The binder covers a patch of strands and neighboring loops, where aromatic and aliphatic side chains lie beside charged ones. This surface belongs to Transposon Tf2-1 poly from Paramuricea clavata, and the sequence shown may be a single domain of it.

Target: MIPSEVLPRPWHTVSADLFKVNNFWYIVIADYYSKFPFVKKLNNLTATTVVNVVRSIFSEQGIPETLICDNGTQFTSAQLQDLAKRYGFRVVTSSLYYPKGPGFIERQVQTVKIKYH

The binder is a nanobody of 121 residues.

Starting design: EVQLVESGGGLVQPGGSLRLSCAASGSTFIVLIQAWYRQAPGKGRELVAGIFADGRTEYADSVKGRFTISRDNAKNTLYLQMNSLRPEDTAVYYCAFWIVPDGSDKVRNYWGQGTLVTVSS

The two are predicted to dock like this:
């Protein structure tokens, strides 16, 4: 018997996070279901650079329905909201958690703030 | 160029343990993410465990508490300690690195050929 949870679609919900290695910043965008990461180097942390990299990944992989990210200024920009509107995805910011797998959201996320344009 | 080779797979009884190794060779590089994935027959490839350059780890819910990812940066080797193995852990296990090769500003992704783990009576 298949569990009663909803079966996810590939690339339906993706998460974005930033991390630093040495003196360089990188963005990781991962499919929520498969956890497969797409990693790109960021030349700087401007909204323009982040939006360009998000656009590049989505152009290659397809447009998800939802992008989950933290409340960092690079993810709350007007430029990202404009991209979301043009491409038809929504940006969801987590106030507390970064989602990390099907069961992880159910246990870790208490509140998810949805930001639409 | 970078090559990844997994080892340590085999046949084991339920409740047993195995330790997988993934050795990297070739050109030098900066590590960003290292991970173990697995693929059971007829299923898609799924994340088992991952480790970031800064030491953060992630685990699939199905393996938490039983599997431990670790690495030895001096040997460019990634490990997966698998304890309390179950028949549903049967799969081909693949290691994967996301790296920046020396002299490059591009992230590259490399996969090993896989090592078979069979958990059966």
């Amino acid at each position: 018997m298949i569990p009663s949870e909803v079966l996810p679609r590939p690339w339906h919900t993706v998460s974005a996070d930033l991390f630093k290695v040495n003196n360089f910043w990188y963005i990781v965008i991962a499919d929520y279901y498969s956890k497969f990461p797409f990693v790109k180097k960021l030349n700087n942390l401007t909204a323009t650079t982040v939006v360009n990299v998000v656009r590049s990944i989505f152009s290659e992989q397809g447009i998800p329905e939802t992008l989950i990210c933290d409340n960092g200024t690079q993810f709350t920009s007007a430029q990202l909201q404009d991209l979301a509107k043009r491409y038809g995805f929504r940006v969801v910011t987590s106030s507390l958690y970064y989602p990390k797998g099907p069961g992880f959201i159910e246990r870790q996320v208490q509140t998810v703030k949805i930001k639409y344009h | 160029e970078v090559q990844l080779v997994e080892s340590g797979g085999g046949l084991v009884q339920p409740g047993g343990s195995l330790r997988l190794s993934c050795a990297a060779s070739g050109s030098t590089f900066i590590v960003l993410i290292q991970a173990w994935y697995r693929q059971a027959p007829g299923k898609g490839r799924e994340l088992v465990a991952g480790i970031f350059a800064d030491g953060r780890t992630e685990y699939a819910d199905s393996v938490k508490g039983r599997f431990t990812i670790s690495r030895d940066n001096a040997k460019n080797t990634l490990y997966l300690q698998m304890n309390s193995l179950r028949p549903e852990d049967t799969a081909v296990y693949y290691c994967a690195f996301w790296i920046v090769p020396d002299g490059s500003d591009k992230v590259r992704n490399y996969w090993g050929q896989g090592t078979l783990v069979t958990v059966s009576s």

Numbering runs sequentially along each chain, with no antibody scheme. All structures and outcomes here are computed, and none has been checked by experiment. Each trial changes the parent sequence, meaning the best design so far. Target residues are marked as such, and all others are the binder's.

Q: In CDR2, Phe52 packs against target Phe19 and Val28. Is p.Phe52Ile predicted to raise, lower or preserve binding?

A: It raises predicted binding and becomes the parent sequence. In a shifted pose, Ile52 keeps target Phe19 and trades Val28 for Gly103 and Phe104. Arg56 gains a hydrogen bond to the backbone of target Leu18, and Glu58 meets target Ile105. The benefit may come from this resettling of CDR2 as a whole.

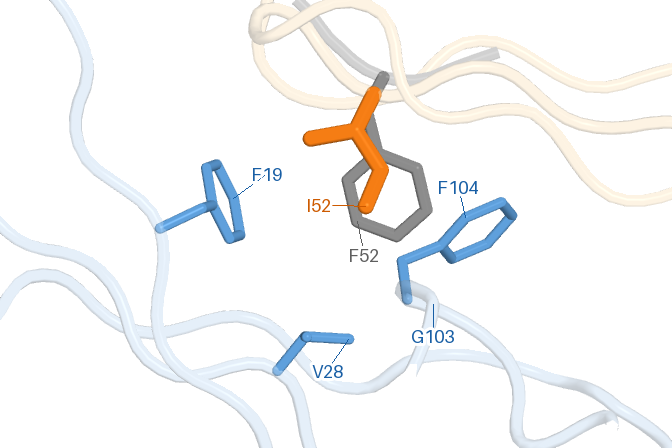
Close-up of p.Phe52Ile with target Phe19, Val28, Gly103 and Phe104, showing the old side chain in gray, the new one in orange and target residues in blue. Each close-up shows one of several predicted models, with close polar atoms joined by dashes; some don't hold up in repeat predictions, and the text doesn't count them.

Q: Ile52 rests on target Phe19, Gly103 and Phe104, while Asn109 in CDR3 grazes target Phe36. Is p.Ile52Leu with p.Asn109Phe predicted to be better, worse or a tie?

A: Worse, so the parent sequence stays. Phe109 packs on target Phe36, but Leu52 keeps only target Phe104. The pose moves, and Arg56 loses its salt bridge to target Asp17 and its bond to target Leu18. These losses probably outweigh the new aromatic contact, though either change could cause them.

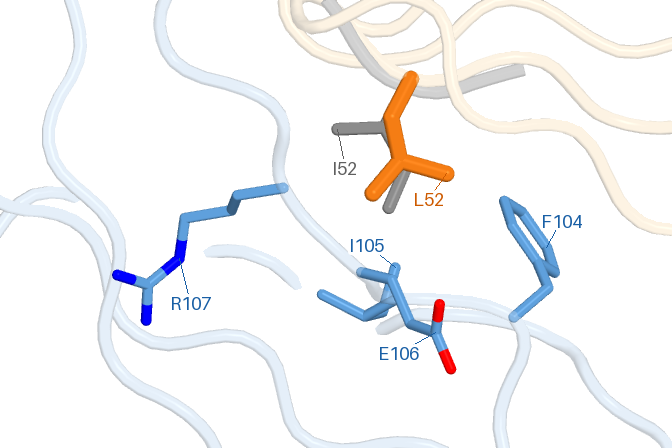
Close-up of p.Ile52Leu with target Phe104, Ile105, Glu106 and Arg107, the old binder laid onto the new pose.

Q: Glu58 in CDR2 hydrogen-bonds to the backbone of target Ile105 and packs on target Ile105 and Arg107. Which way does p.Glu58Ile shift predicted affinity?

A: Neither way, and the change is not kept. Ile58 cannot make a side-chain hydrogen bond, but it packs on target Ile105 and Glu106. The bond seems dispensable, or packing makes up for it.

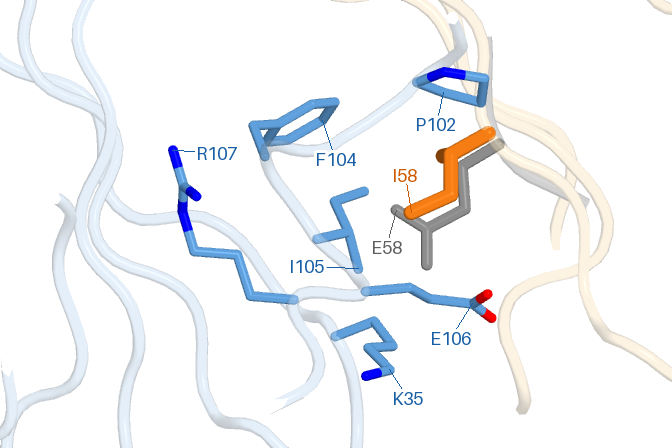
Close-up of p.Glu58Ile with nearby target residues, including Lys35, Ile105, Glu106 and Arg107.

Q: Thr57 in CDR2 has no lasting contact with the target. How does p.Thr57Gly rank against the parent sequence in predicted binding?

A: About level, so Thr57 stays. Gly57 makes no steady contact either, which probably explains the tolerance. Neighboring Glu58 gains a salt bridge to target Lys35, without a clear benefit.

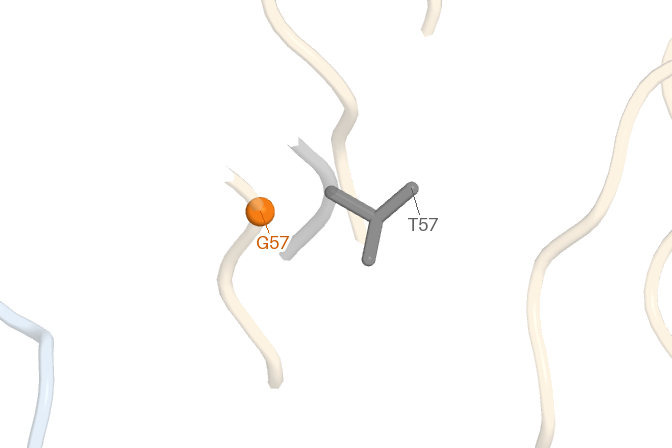
Close-up of p.Thr57Gly, with no target residue near enough to draw.

Q: Ile52 sits against target Phe19, Gly103 and Phe104. Trp98 in CDR3 covers target Phe36, Pro37 and Val39 and hydrogen-bonds to the Pro37 backbone. How does p.Ile52Ser with p.Trp98Val alter the modelled interaction?

A: It is greatly diminished, and the pair is dropped. The variant cannot be placed reliably, so its contacts are unknown. Shrinking both side chains plausibly removes too much nonpolar surface, and valine also lacks the ring NH that lets tryptophan donate a hydrogen bond.

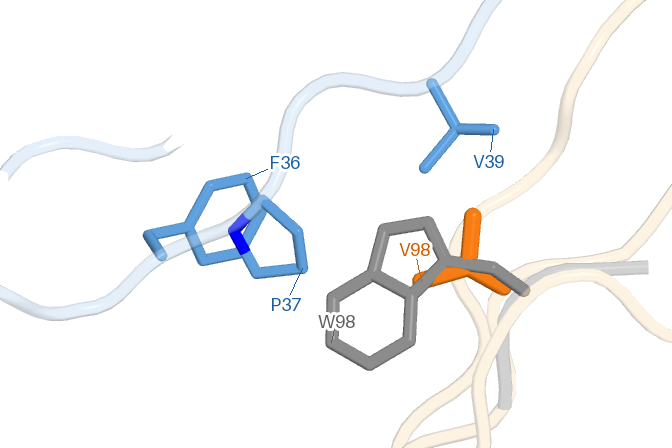
Close-up of p.Trp98Val with target Phe36, Pro37 and Val39, the variant laid onto the earlier design's pose.

Q: Glu58 lies against target Ile105 and Arg107, bonded to the Ile105 backbone. Would p.Glu58Met disrupt predicted binding?

A: No, it looks undisturbed, and the parent sequence stands. The pose shifts, and flexible Met58 settles on target Lys35 and Phe104. Again, nonpolar packing appears to serve about as well as glutamate here.

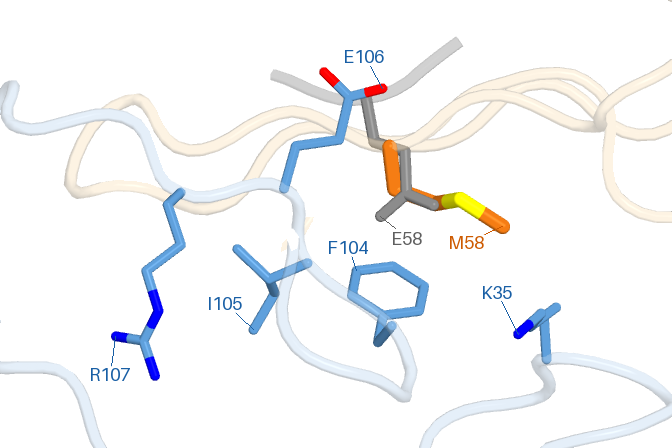
Close-up of p.Glu58Met with target Lys35, Phe104, Ile105, Glu106 and Arg107.

Q: Ile30 in CDR1 brushes target Val21 and Asn22, and Gly50 in CDR2 brushes target Phe104. Does p.Ile30Thr with p.Gly50Asn raise, lower or preserve predicted binding?

A: It raises it, and both changes enter the parent sequence. Thr30 still only brushes the same residues, and Asn50 just reaches target Lys35. In the new pose, Glu58 leaves target Ile105 to pack and form a salt bridge with target Lys35. Ile52 loses target Phe104, and Tyr37 loses its hydrogen bond to the backbone of target Lys35. The effect is probably indirect, and neither change can be credited alone.

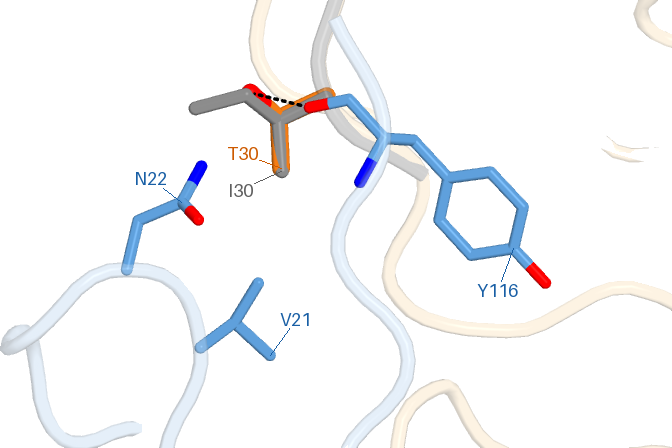
Close-up of p.Ile30Thr with target Val21, Asn22 and Tyr116, the old binder laid onto the new pose.

Q: Ile52 now packs only on target Phe19, and Gly55 in CDR2 has no stable contact. Is p.Ile52Trp with p.Gly55Ile a predicted gain, loss or tie?

A: A tie, and neither is kept. Trp52 spreads across target Asp17, Phe19 and Val28, while Ile55 finds no steady partner. The pose shifts and Glu58 lets go of target Lys35. There is apparently room for a large ring at 52, but this pair gains nothing from it.

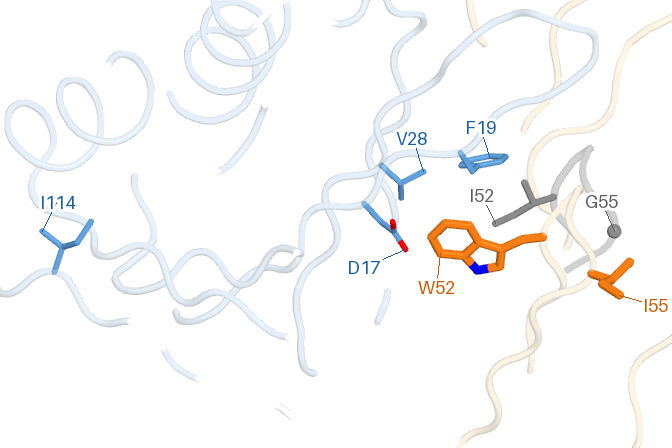
Close-up of p.Ile52Trp and p.Gly55Ile with target Asp17, Phe19, Val28 and Ile114.

Q: Glu58 now packs on target Lys35 and forms a salt bridge with it. In this setting, which way does p.Glu58Ile move predicted affinity?

A: Neither way, so Glu58 remains. Ile58 keeps the packing without the charge, and a shift in pose gives Asp105 a salt bridge to target Lys41. The original bridge seems replaceable, perhaps because exposed charges are already well satisfied by water.

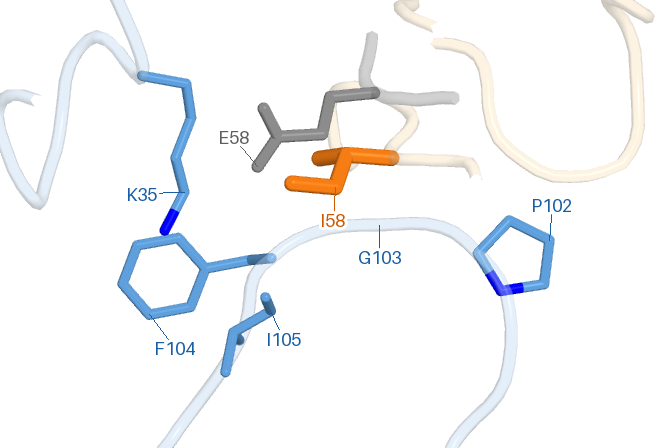
Close-up of p.Glu58Ile with target Lys35, Pro102, Gly103, Phe104 and Ile105.

Q: Trp98 lies on target Phe36 and Pro37, and Asn109 lightly touches target Phe36. Where does p.Trp98Ile with p.Asn109Phe rank in predicted binding?

A: Below the parent sequence, which is retained. Ile98 packs on target Pro37 and Val39 but misses Phe36, and Phe109 makes no lasting contact. As the pose moves, Ile33 trades target Pro37 for Phe19. Losing the broad tryptophan ring is a likely cost, although p.Asn109Phe may contribute.

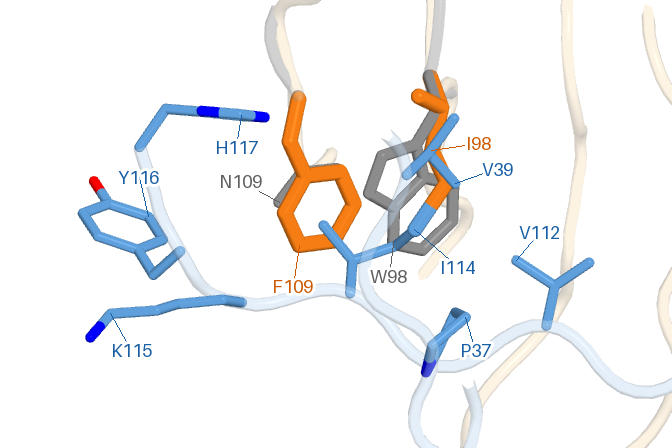
Close-up of p.Trp98Ile and p.Asn109Phe with target residues including Pro37 and Val39, the old binder laid onto the new pose.

Q: Leu32 in CDR1 nestles among target Phe19, Val21 and Tyr26. Arg56 in CDR2 forms a salt bridge with target Asp17 and a hydrogen bond to the backbone of target Leu18. What does p.Leu32Phe with p.Arg56Asn do to the modelled interaction?

A: It weakens it sharply, and both are discarded. Phe32 keeps leucine's partners and adds target Val28 and Val39, while Asp105 meets target Lys41 in the shifted pose. Asn56, shorter and uncharged, loses its hold on the target. The extra packing may fail to repay the lost polar bonds, or the ring may itself push the binder out of position.

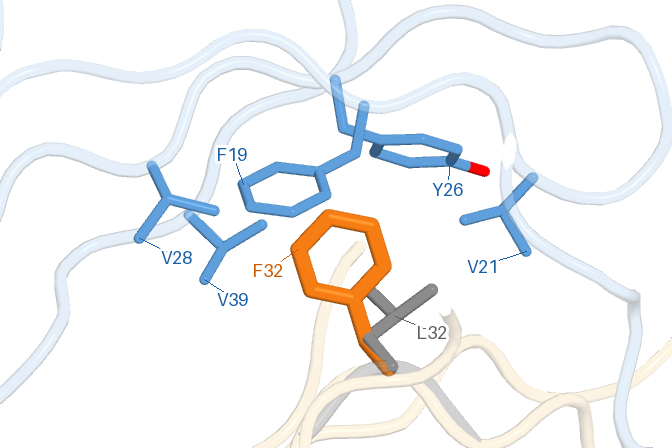
Close-up of p.Leu32Phe with target Phe19, Val21, Tyr26, Val28 and Val39, the old binder laid onto the new pose.

Q: Leu32 packs on target Phe19, Val21 and Tyr26, while Gly55 has no steady partner. Would p.Leu32Tyr with p.Gly55Arg disrupt predicted binding?

A: Yes, severely, and the parent sequence stays. No trustworthy pose emerges, so contacts cannot explain the result. A bulky ring with a hydroxyl may suit this nonpolar site poorly, but the arginine could also be responsible.

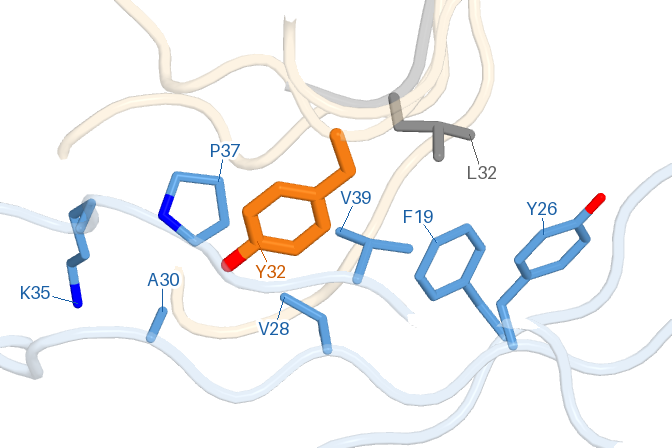
Close-up of p.Leu32Tyr with nearby target residues, including Phe19, Tyr26, Val28 and Val39.

Q: Thr30 skims target Val21 and Asn22, and Asp54 in CDR2 skims target Phe19. Is p.Thr30Arg with p.Asp54Asn expected to raise, lower or preserve binding?

A: It lowers predicted binding and is not carried forward. The pose shifts, Arg30 packs on target Phe24, and Asn54 remains at the edge of target Phe19. Both changes make the binder more positive, but the contacts offer no clear reason for the decline.

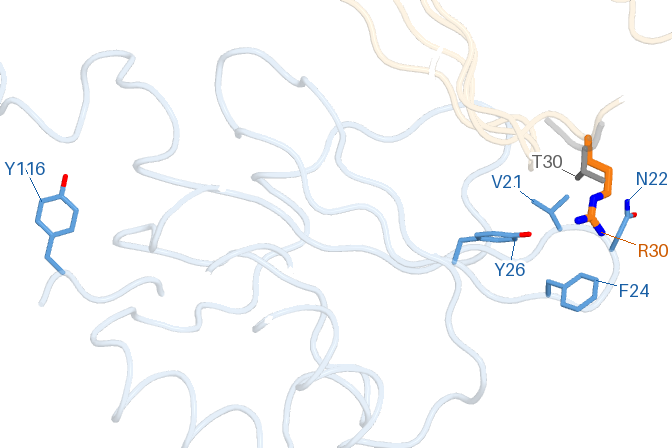
Close-up of p.Thr30Arg with target Val21, Asn22, Phe24, Tyr26 and Tyr116.

Q: Ile52 leans on target Phe19, and Arg108 in CDR3 makes no consistent contact. Is p.Ile52Arg with p.Arg108Asn predicted to be better, worse or a tie?

A: Better, and the pair joins the parent sequence. Arg52 keeps target Phe19 and adds a salt bridge to target Asp17, while Asn108 stays free. The pose shifts, bringing framework Tyr37 and Arg45 onto target Val6, and Asp105 onto target Lys41. Arginine plausibly suits this spot because its long stem can lie on a ring while its charged tip reaches an acid. Its share of the gain is not isolated, however.

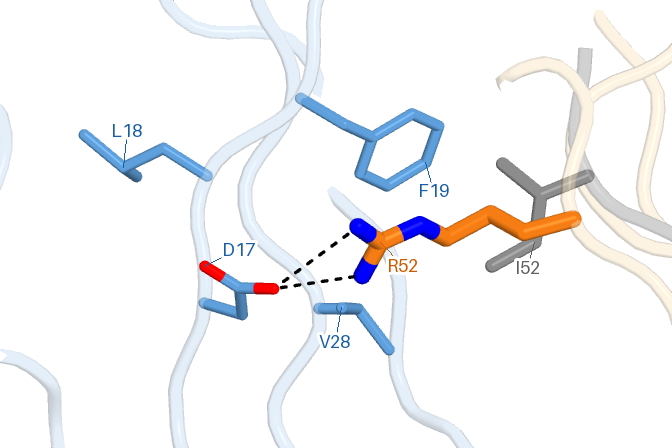
Close-up of p.Ile52Arg with target Asp17, Leu18, Phe19 and Val28.

Q: Asp54 grazes target Phe19, and Asp105 in CDR3 packs on target Lys41. In which direction does p.Asp54Pro with p.Asp105Gly shift predicted affinity?

A: Downward, so both aspartates stay. Pro54 has no steady contact, and Gly105 scarcely reaches target Lys41. Val107 gains target Tyr26, but Ala53 loses target Val21, and Tyr37 and Arg45 lose target Val6. Proline may distort CDR2, while glycine removes an acid from beside a lysine and may loosen CDR3.

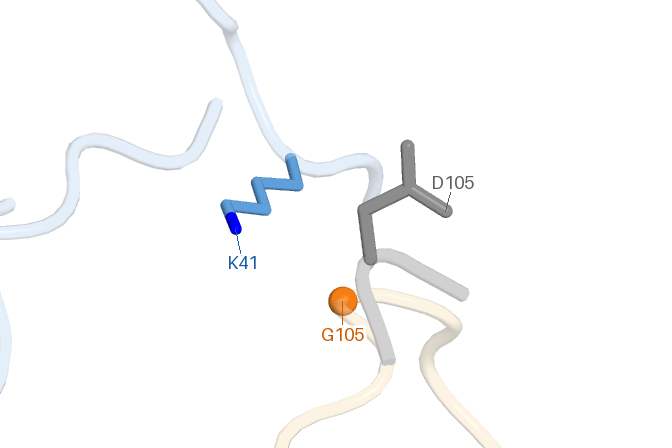
Close-up of p.Asp105Gly with target Lys41.

Q: Arg52 pairs with target Asp17 and packs on target Phe19, while Val107 in CDR3 packs on target Val39. How does p.Arg52Met with p.Val107Trp rank in predicted binding?

A: Far below the parent sequence, which stands. Met52 keeps target Phe19 but has no charge for the salt bridge. Trp107 packs on target Phe38 and Val39 and hydrogen-bonds to the Val39 backbone. The pose moves: Leu32 replaces Ile33 on target Val39, Arg56 bonds to the backbone of target Leu18, and Tyr37 and Arg45 leave target Val6. The lost bridge and displacement by the large ring are both plausible causes.

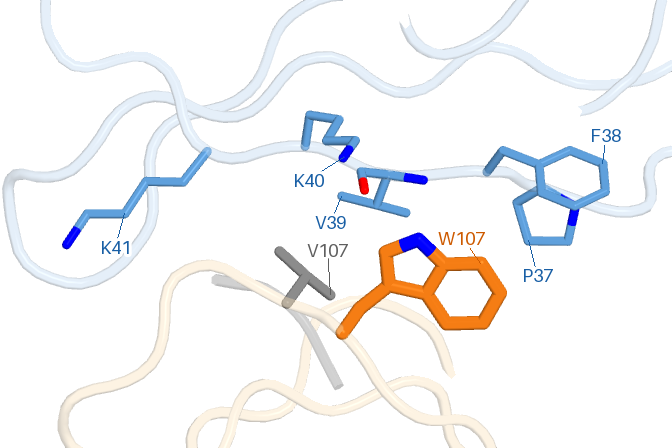
Close-up of p.Val107Trp with target Pro37, Phe38, Val39, Lys40 and Lys41.

Q: Val31 in CDR1 just touches target Val21, and Leu32 contacts target Phe19, Val21 and Tyr26. How does p.Val31Arg with p.Leu32Ala alter the modelled interaction?

A: It is greatly diminished, and neither change is kept. Arg31 remains marginal, and Ala32 reaches only target Phe19. In the shifted pose, Trp98 gains target Val39 and Val107 gains target Tyr26, but Tyr37, Arg45 and Trp111 all lose target Val6. Alanine probably leaves leucine's site underfilled, though Arg31 may share the blame.

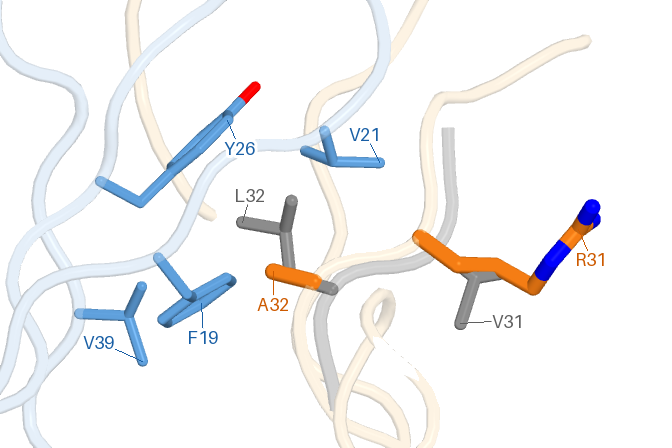
Close-up of p.Leu32Ala and p.Val31Arg with target Phe19, Val21, Tyr26 and Val39.

Q: In CDR3, Val100 rests on target Tyr26 and Val107 on target Val39. Would p.Val100Pro with p.Val107Thr disrupt predicted binding?

A: Yes, it weakens, and the parent sequence is unchanged. Pro100 still packs on target Tyr26, but Thr107 has no stable contact. Thr30 gains a hydrogen bond to target Asn22, while Asp105 loses target Lys41. Threonine swaps one of valine's methyl groups for a hydroxyl, probably a poor match for target Val39, and proline may also constrain the loop.

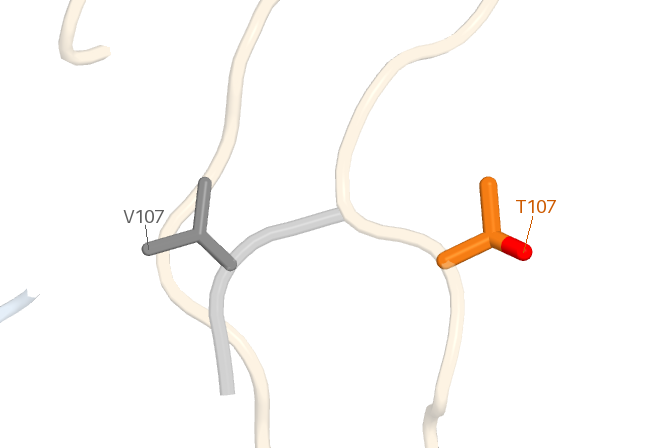
Close-up of p.Val107Thr, the old binder laid onto the new pose, with no target residue near enough to draw.

The best design overall comes from the fourteenth trial. Relative to the start it carries p.Ile30Thr, p.Gly50Asn, p.Phe52Arg (by way of isoleucine) and p.Arg108Asn. It is predicted to bind far better than the starting design, with a confidently modelled interface.

Final design: EVQLVESGGGLVQPGGSLRLSCAASGSTFTVLIQAWYRQAPGKGRELVANIRADGRTEYADSVKGRFTISRDNAKNTLYLQMNSLRPEDTAVYYCAFWIVPDGSDKVNNYWGQGTLVTVSS

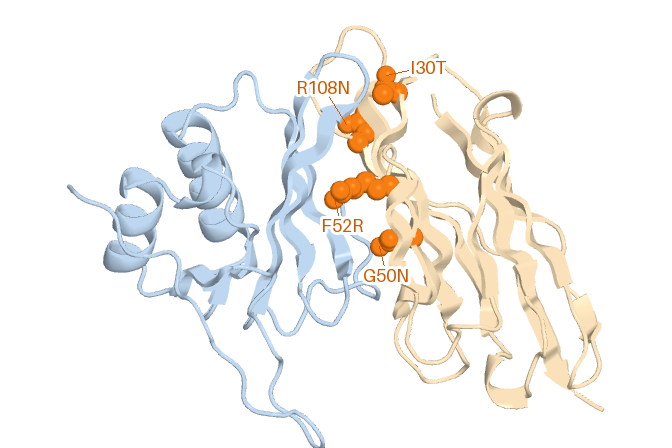
The whole final complex, with the target in pale blue, the binder in pale orange and side chains that differ from the start as orange spheres.

The predictions favor a nonpolar center bordered by complementary charges. Leu32 sits among target Phe19, Val21 and Tyr26, Trp98 covers target Phe36 and Pro37, and Val100 and Val107 meet target Tyr26 and Val39. These sites appear to want a medium aliphatic side chain at 32, a broad aromatic at 98 and compact nonpolar ones at 100 and 107. Ile33, Ala53 and framework Tyr37, Arg45, Leu47 and Trp111 add packing, but no trial varies them.

At the border, the predictions favor arginines at 52 and 56 facing target Asp17, with Arg52 also lying on target Phe19, and they favor keeping Asp105 beside target Lys41. Position 58 accepts glutamate, isoleucine or methionine, and position 57 tolerates glycine.

The predictions argue against aromatic rings or alanine at 32, shrinking Trp98, bulky or polar replacements for Val107, and removing either arginine near target Asp17. Each warning rests on paired changes, so the individual costs remain uncertain. Added contacts alone are a poor guide, since several variants gain them while predicted binding falls.